# Designing a minibinder for a fibronectin type III-like domain-containing protein

How can a small helical binder cover a surface where aromatic rings and leucines lie among arginines? Nonpolar groups gain from burial, whereas charges and backbone polar groups need partners when water is displaced. This site, on a fibronectin type III-like domain-containing protein from Actinomycetes, poses both demands at once.

Target sequence, possibly one domain of the protein: MTIDYNEGAEVGYRWFAKTGAKPMYAFGHGLSYTTFAYDNLQVEGGDTISATFTVTNTGQRAGADVPQLYLTDAAGEERMRLLGFERVELEPGESRSVSLTADPRLIGRFDGQAGRWRITEGTYSVALGKAADALELTAETTLPEAIFGR

Starting binder, 69 residues: QSVREMIEEARERARENPDEDIEDVAADVYDRAMRKLLHDPNAKEEREEFYELLDEFAEEIAEERRRNQ

Predicted starting complex, target first:
Amino acid sequence: MTIDYNEGAEVGYRWFAKTGAKPMYAFGHGLSYTTFAYDNLQVEGGDTISATFTVTNTGQRAGADVPQLYLTDAAGEERMRLLGFERVELEPGESRSVSLTADPRLIGRFDGQAGRWRITEGTYSVALGKAADALELTAETTLPEAIFGR
Amino acid sequence: QSVREMIEEARERARENPDEDIEDVAADVYDRAMRKLLHDPNAKEEREEFYELLDEFAEEIAEERRRNQ
């Protein structure tokens, strides 16, 4: 069987899987620029999920970071869904408070029969990190049942 | 590819596959759009547009399916 590895000029996921190498453009920036730390993740429920946290440039150079908040469990159902992200540019040693509010359609599911979005009552878990495979902080909140849409 | 084009593809997929759960189509197009938008720090307006397009897509397909029962 000719497998995904026989293409000459592959880019993206197939090329990286074929070689096992981390993509240079995806990882080189961290070592040659600066480092960031996350702290104080606080999450609140309500109509949706809102998060606040602190980003600090812990390195010696100015740089930008893109903290990402993921939904990892939705009322007992495992999930991996990006809820939001923010680009921050920080000077060395600078800290900044960041707030993310998820669009509630991302929290719930679309009910095709009803033609509406639904959030199931329960506990919702989120994780904050630099990428989907680099999650650093976790938090939970509870949400009431909600039905919304046109 | 723009998020509008991604939504149009999702609409076509949903119409060609009337038994496919709209939520599954929405989730796939969402994942694709977010991968695009995550790498473009200046795509804030396009991200906000995408949420509205996603909602319009889901409700439109649901309404069409009810009319075609």

All structures and changes in binding here are computed, and none has been checked by experiment. Each round makes one swap in the parent sequence, the best design up to that point, and is judged against it.

## 1. Position 58

In the binder's third helix, Ala58 rests against the target's Phe110. What happens with tyrosine in place of Ala58?

Prediction: The calculation has no real preference. The ring reaches target Trp117 as well as Phe110, but the binder shifts and its Ile22 leaves Phe110. Gains and losses probably cancel.

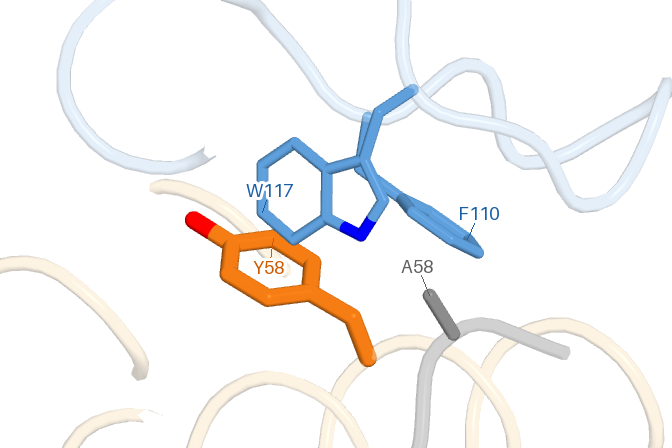
Tyrosine (orange) in place of Ala58 (gray), with target Phe110 and Trp117 (blue). Only one of the repeated predictions is pictured each time, with dashes for its possible hydrogen bonds; the description keeps to bonds found in a majority of the models.

## 2. Position 52

The binder's Glu52, also in the third helix, has no lasting contact with the target. Does aspartate in place of Glu52 matter?

Prediction: The swap is neither favored nor disfavored. The shorter acid only grazes target Arg105, apparently too lightly to count.

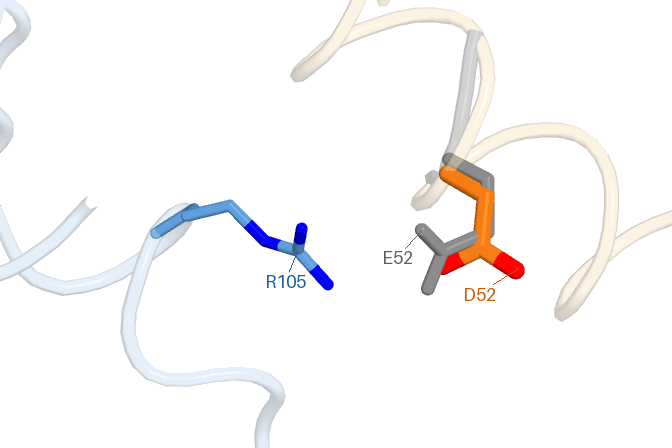
Aspartate in place of Glu52, with target Arg105.

## 3. Position 27

In the binder's second helix, Ala27 just brushes target Arg81. How does threonine in place of Ala27 fare?

Prediction: It comes out about level with the parent sequence. Threonine hydrogen-bonds to Arg81, but that bond may do little more than replace one to water.

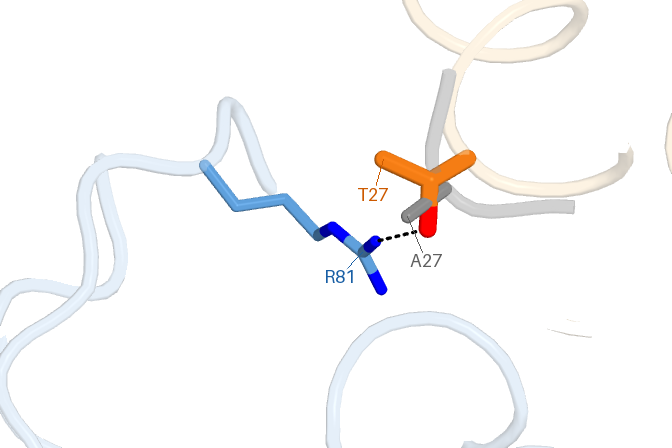
Threonine in place of Ala27, with target Arg81.

## 4. Position 62

The binder's Ala62 lies against target Phe110 from the third helix. What follows from proline in place of Ala62?

Prediction: Proline is disfavored by the calculation. It still touches Phe110, but binder Asp55 loses its hydrogen bond to target Trp117. Lacking a backbone amide hydrogen, proline probably distorts the helix.

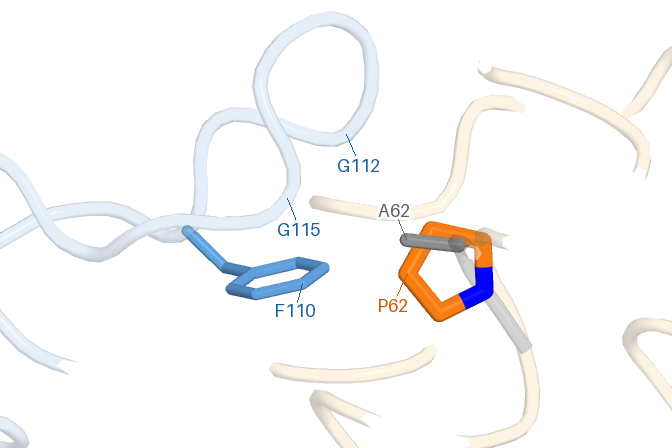
Proline in place of Ala62, with target Phe110, Gly112 and Gly115.

## 5. Position 30

From the second helix, binder Tyr30 contacts target Arg81 and Leu106 and hydrogen-bonds to the backbone of Leu82. What about phenylalanine in place of Tyr30?

Prediction: The calculation strongly disfavors it. No reliable bound arrangement emerges, so there are no new contacts to read. A rigid ring here may need the hydroxyl to anchor it against the target's polar backbone.

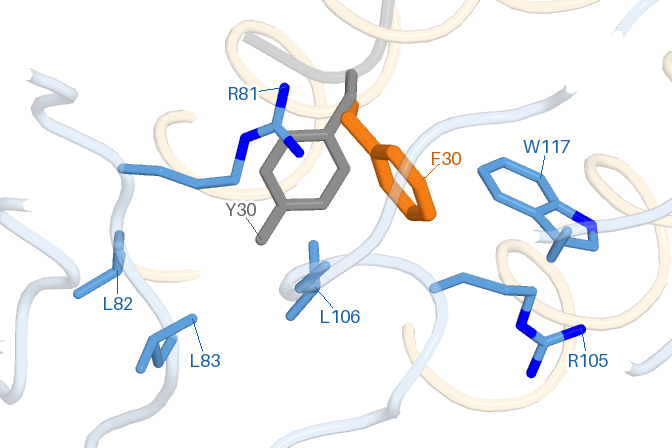
Phenylalanine in place of Tyr30, with target residues including Arg81, Leu82 and Leu106.

## 6. Position 38

Further along that helix, binder Leu38 sits against target Gln68 and Phe85. What is the effect of phenylalanine in place of Leu38?

Prediction: This swap is heavily disfavored. The ring adds contacts with target Phe27 and Val66, but the binder moves, breaking the salt bridge from its Asp55 to target Arg105 and the hydrogen bond from its Arg47 to the Phe85 backbone. The ring seems to fit only by displacing the rest of the interface.

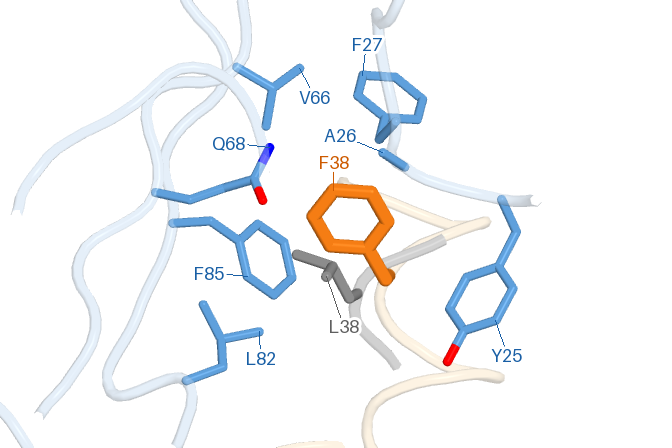
Phenylalanine in place of Leu38, with target residues including Phe27, Val66, Gln68 and Phe85.

## 7. Position 23

Binder Glu23, in the second helix, forms a salt bridge with target Arg81, lies against Arg109 and Phe110, and hydrogen-bonds to the Phe110 backbone. How does aspartate in place of Glu23 compare?

Prediction: Aspartate is favored by the calculation and enters the parent sequence. Its salt bridge goes to Arg109 instead, the Phe110 contacts remain, and binder Met34 gains contact with target Phe85. The shorter acid plausibly engages the neighboring Arg109 and Phe110 with less flexibility to give up.

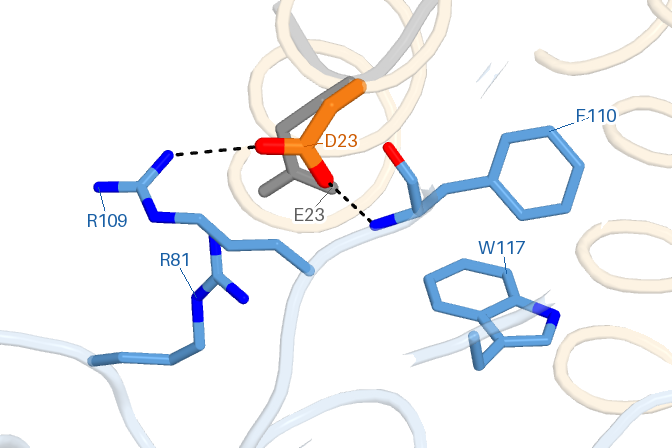
Aspartate in place of Glu23, with target Arg81, Arg109, Phe110 and Trp117.

## 8. Position 22

Next door, binder Ile22 leans on target Phe110. What does methionine in place of Ile22 do?

Prediction: It is disfavored by a wide margin. Methionine extends to target Gly112, the binder shifts, and its Tyr30 and Leu54 lose their respective links to the Leu82 backbone and Trp117. Compact, branched isoleucine may seat the helix more precisely.

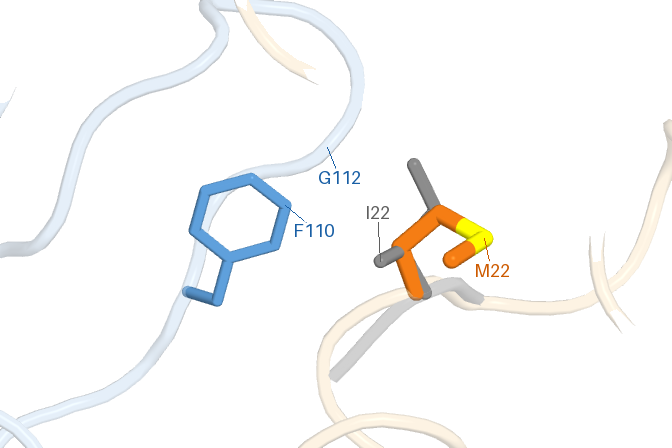
Methionine in place of Ile22, with target Phe110 and Gly112.

## 9. Position 26

Binder Ala26, in the second helix, makes only glancing contact with target Trp117. What results from leucine in place of Ala26?

Prediction: The calculation disfavors leucine. It meets both Phe110 and Trp117 on the target, but the binder is repositioned, pulling its Leu54 off Trp117 and its Met34 off Phe85. The added bulk probably acts as a wedge.

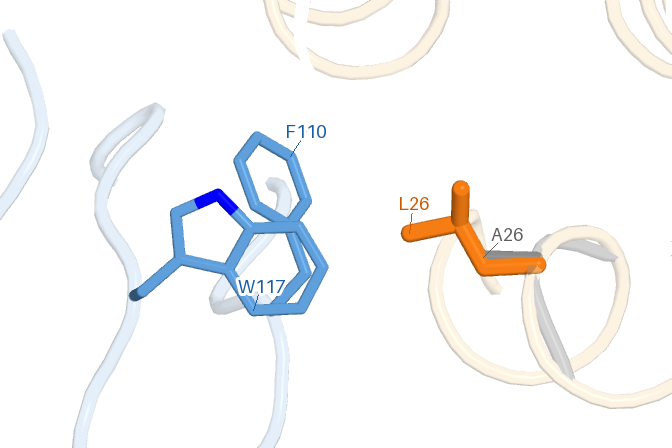
Leucine in place of Ala26, with target Phe110 and Trp117 and the old binder overlaid on the new pose.

## 10. Position 30

Binder Tyr30 still touches target Arg81 and Leu106 and bonds to the Leu82 backbone. What happens with methionine in place of Tyr30?

Prediction: The swap is favored, and it joins Asp23 in the parent sequence. Methionine gives up the hydrogen bond and settles against target Arg105, Leu106 and Trp117. Binder Met34, Leu37 and Leu54 also gain contacts. The bond is evidently dispensable: a flexible chain can apparently fill nonpolar space in a way that phenylalanine's rigid ring cannot.

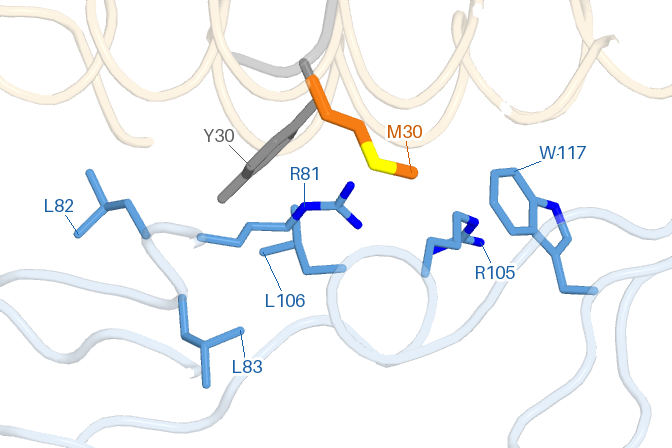
Methionine in place of Tyr30, with target residues including Arg105, Leu106 and Trp117.

## 11. Position 54

In the third helix, binder Leu54 now contacts target Arg105 and Trp117. How does phenylalanine in place of Leu54 fare?

Prediction: It is sharply disfavored by the calculation. The ring keeps only Arg105, the binder shifts, and its Met30 loses both Arg105 and Trp117. Positions 30 and 54 seem to share a space too tight for this ring.

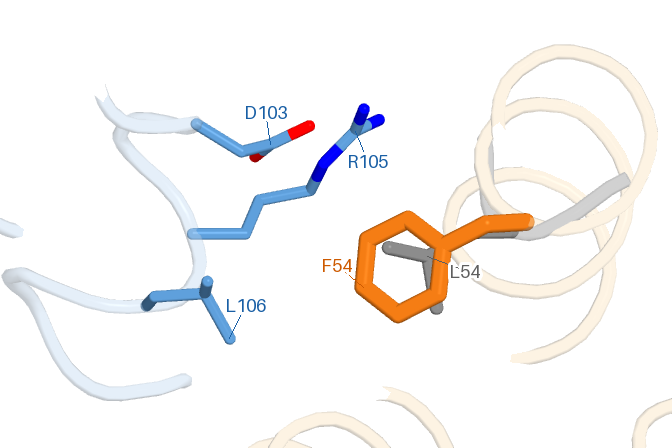
Phenylalanine in place of Leu54, with target Asp103, Arg105 and Leu106 and the old binder overlaid on the new pose.

## 12. Position 38

Binder Leu38 now nestles among target Gln68, Leu82 and Phe85. What about histidine in place of Leu38?

Prediction: Histidine is disfavored. It keeps Phe85 and reaches target Val66 but loses Gln68 and Leu82, while binder Leu37 and Arg47 come away from Phe85. Together with round 6, this suggests that flat rings suit the spot less well than leucine.

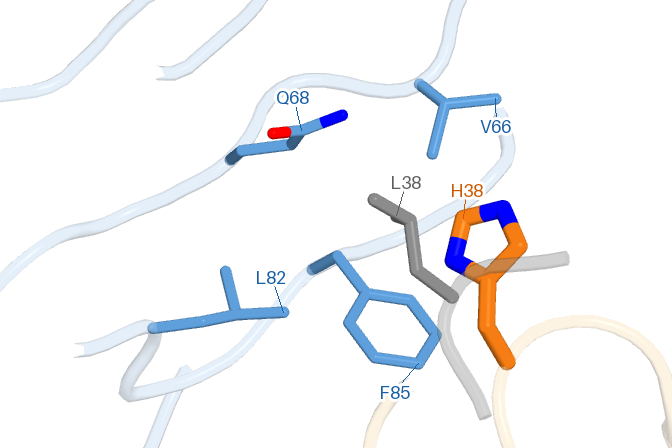
Histidine in place of Leu38, with target Val66, Gln68, Leu82 and Phe85.

## 13. Position 37

The neighboring binder residue, Leu37, touches target Phe85. What does tyrosine in place of Leu37 change?

Prediction: The calculation rates the two about equally, so leucine stays. Tyrosine also lies against Phe85, and its extra bulk may simply point into solvent.

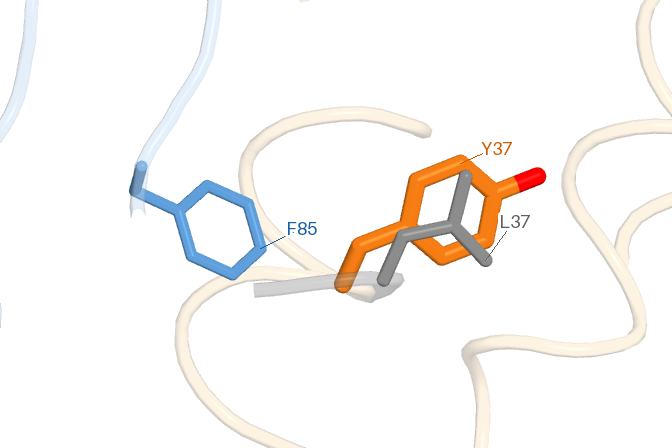
Tyrosine in place of Leu37, with target Phe85.

## 14. Position 58

Binder Ala58 still faces target Phe110. What is the effect of glutamate in place of Ala58?

Prediction: The calculation strongly disfavors glutamate. It forms a salt bridge with target Arg105 and a hydrogen bond to Trp117, yet binder Leu54 loses Trp117 and Asp55 no longer packs against Arg105. Since tyrosine is tolerated here, charge is a likelier cause than size: the acid is partly buried and may compete with Asp55.

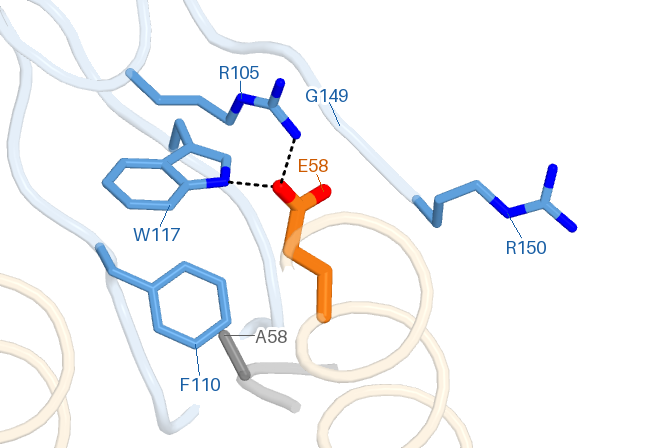
Glutamate in place of Ala58, with target residues including Arg105, Phe110 and Trp117.

## 15. Position 55

From the third helix, binder Asp55 forms a salt bridge with target Arg105 and a hydrogen bond to Trp117. How does tryptophan in place of Asp55 compare?

Prediction: Tryptophan is heavily disfavored. It spreads across target Arg105, Trp117, Phe148 and Gly149 but makes neither polar link. The broader contact apparently cannot repay the loss of a well-placed carboxylate.

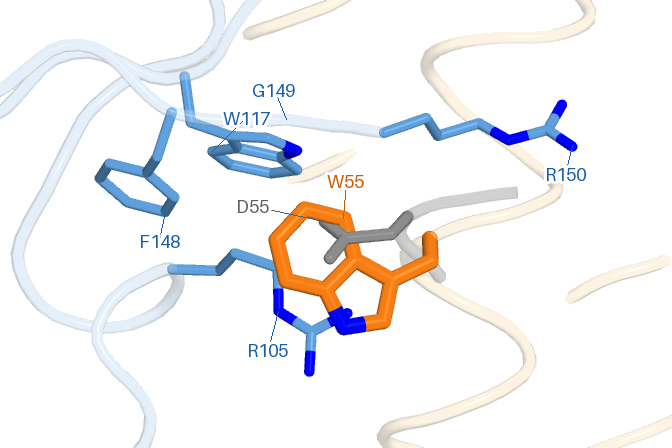
Tryptophan in place of Asp55, with target residues including Arg105, Trp117, Phe148 and Gly149.

## 16. Position 27

Binder Ala27 remains in faint contact with target Arg81. What follows from leucine in place of Ala27?

Prediction: The swap is disfavored by the calculation. Leucine presses against Arg81 with no other change in contacts, so the cause is unclear. It may shield the charge from water without offering a hydrogen bond, as threonine does.

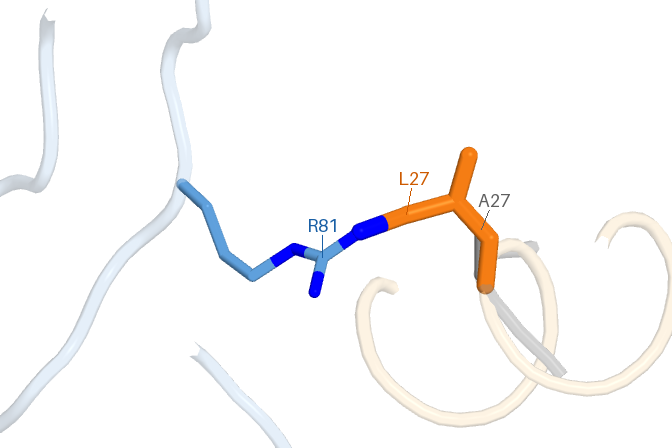
Leucine in place of Ala27, with target Arg81.

## What this target wants from a binder

The best design carries aspartate in place of Glu23 and methionine in place of Tyr30. The calculation greatly favors it over the start and models its interface with confidence.

Final binder: QSVREMIEEARERARENPDEDIDDVAADVMDRAMRKLLHDPNAKEEREEFYELLDEFAEEIAEERRRNQ

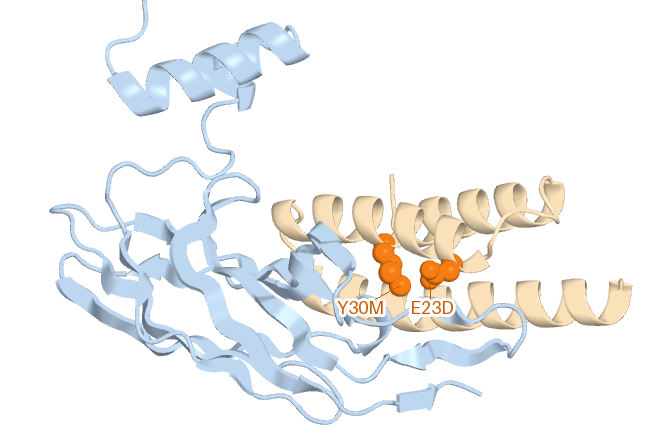
The final complex, with the target pale blue, the binder pale orange and the changed side chains, Asp23 and Met30, as orange spheres.

The predictions favor nonpolar side chains that fit without moving the binder: Ile22 on target Phe110, flexible Met30 and Leu54 against Arg105 and Trp117, and Leu38 among Gln68, Leu82 and Phe85. They also favor short acids flanking this core, with Asp23 pairing with target Arg109 and the Phe110 backbone, and Asp55 with Arg105 and Trp117. Binder Asp31, Met34, Arg47, Tyr51 and Glu59 also touch the target, but no swap tests them.

The predictions disfavor rings at binder positions 38, 54 and 55, phenylalanine at 30, methionine at 22, leucine at 26 or 27, glutamate at 58 and proline at 62. Threonine at 27, tyrosine at 37 or 58 and aspartate at 52 are tolerated without gain. On this surface, a new contact is expected to help only when the surrounding fit survives it.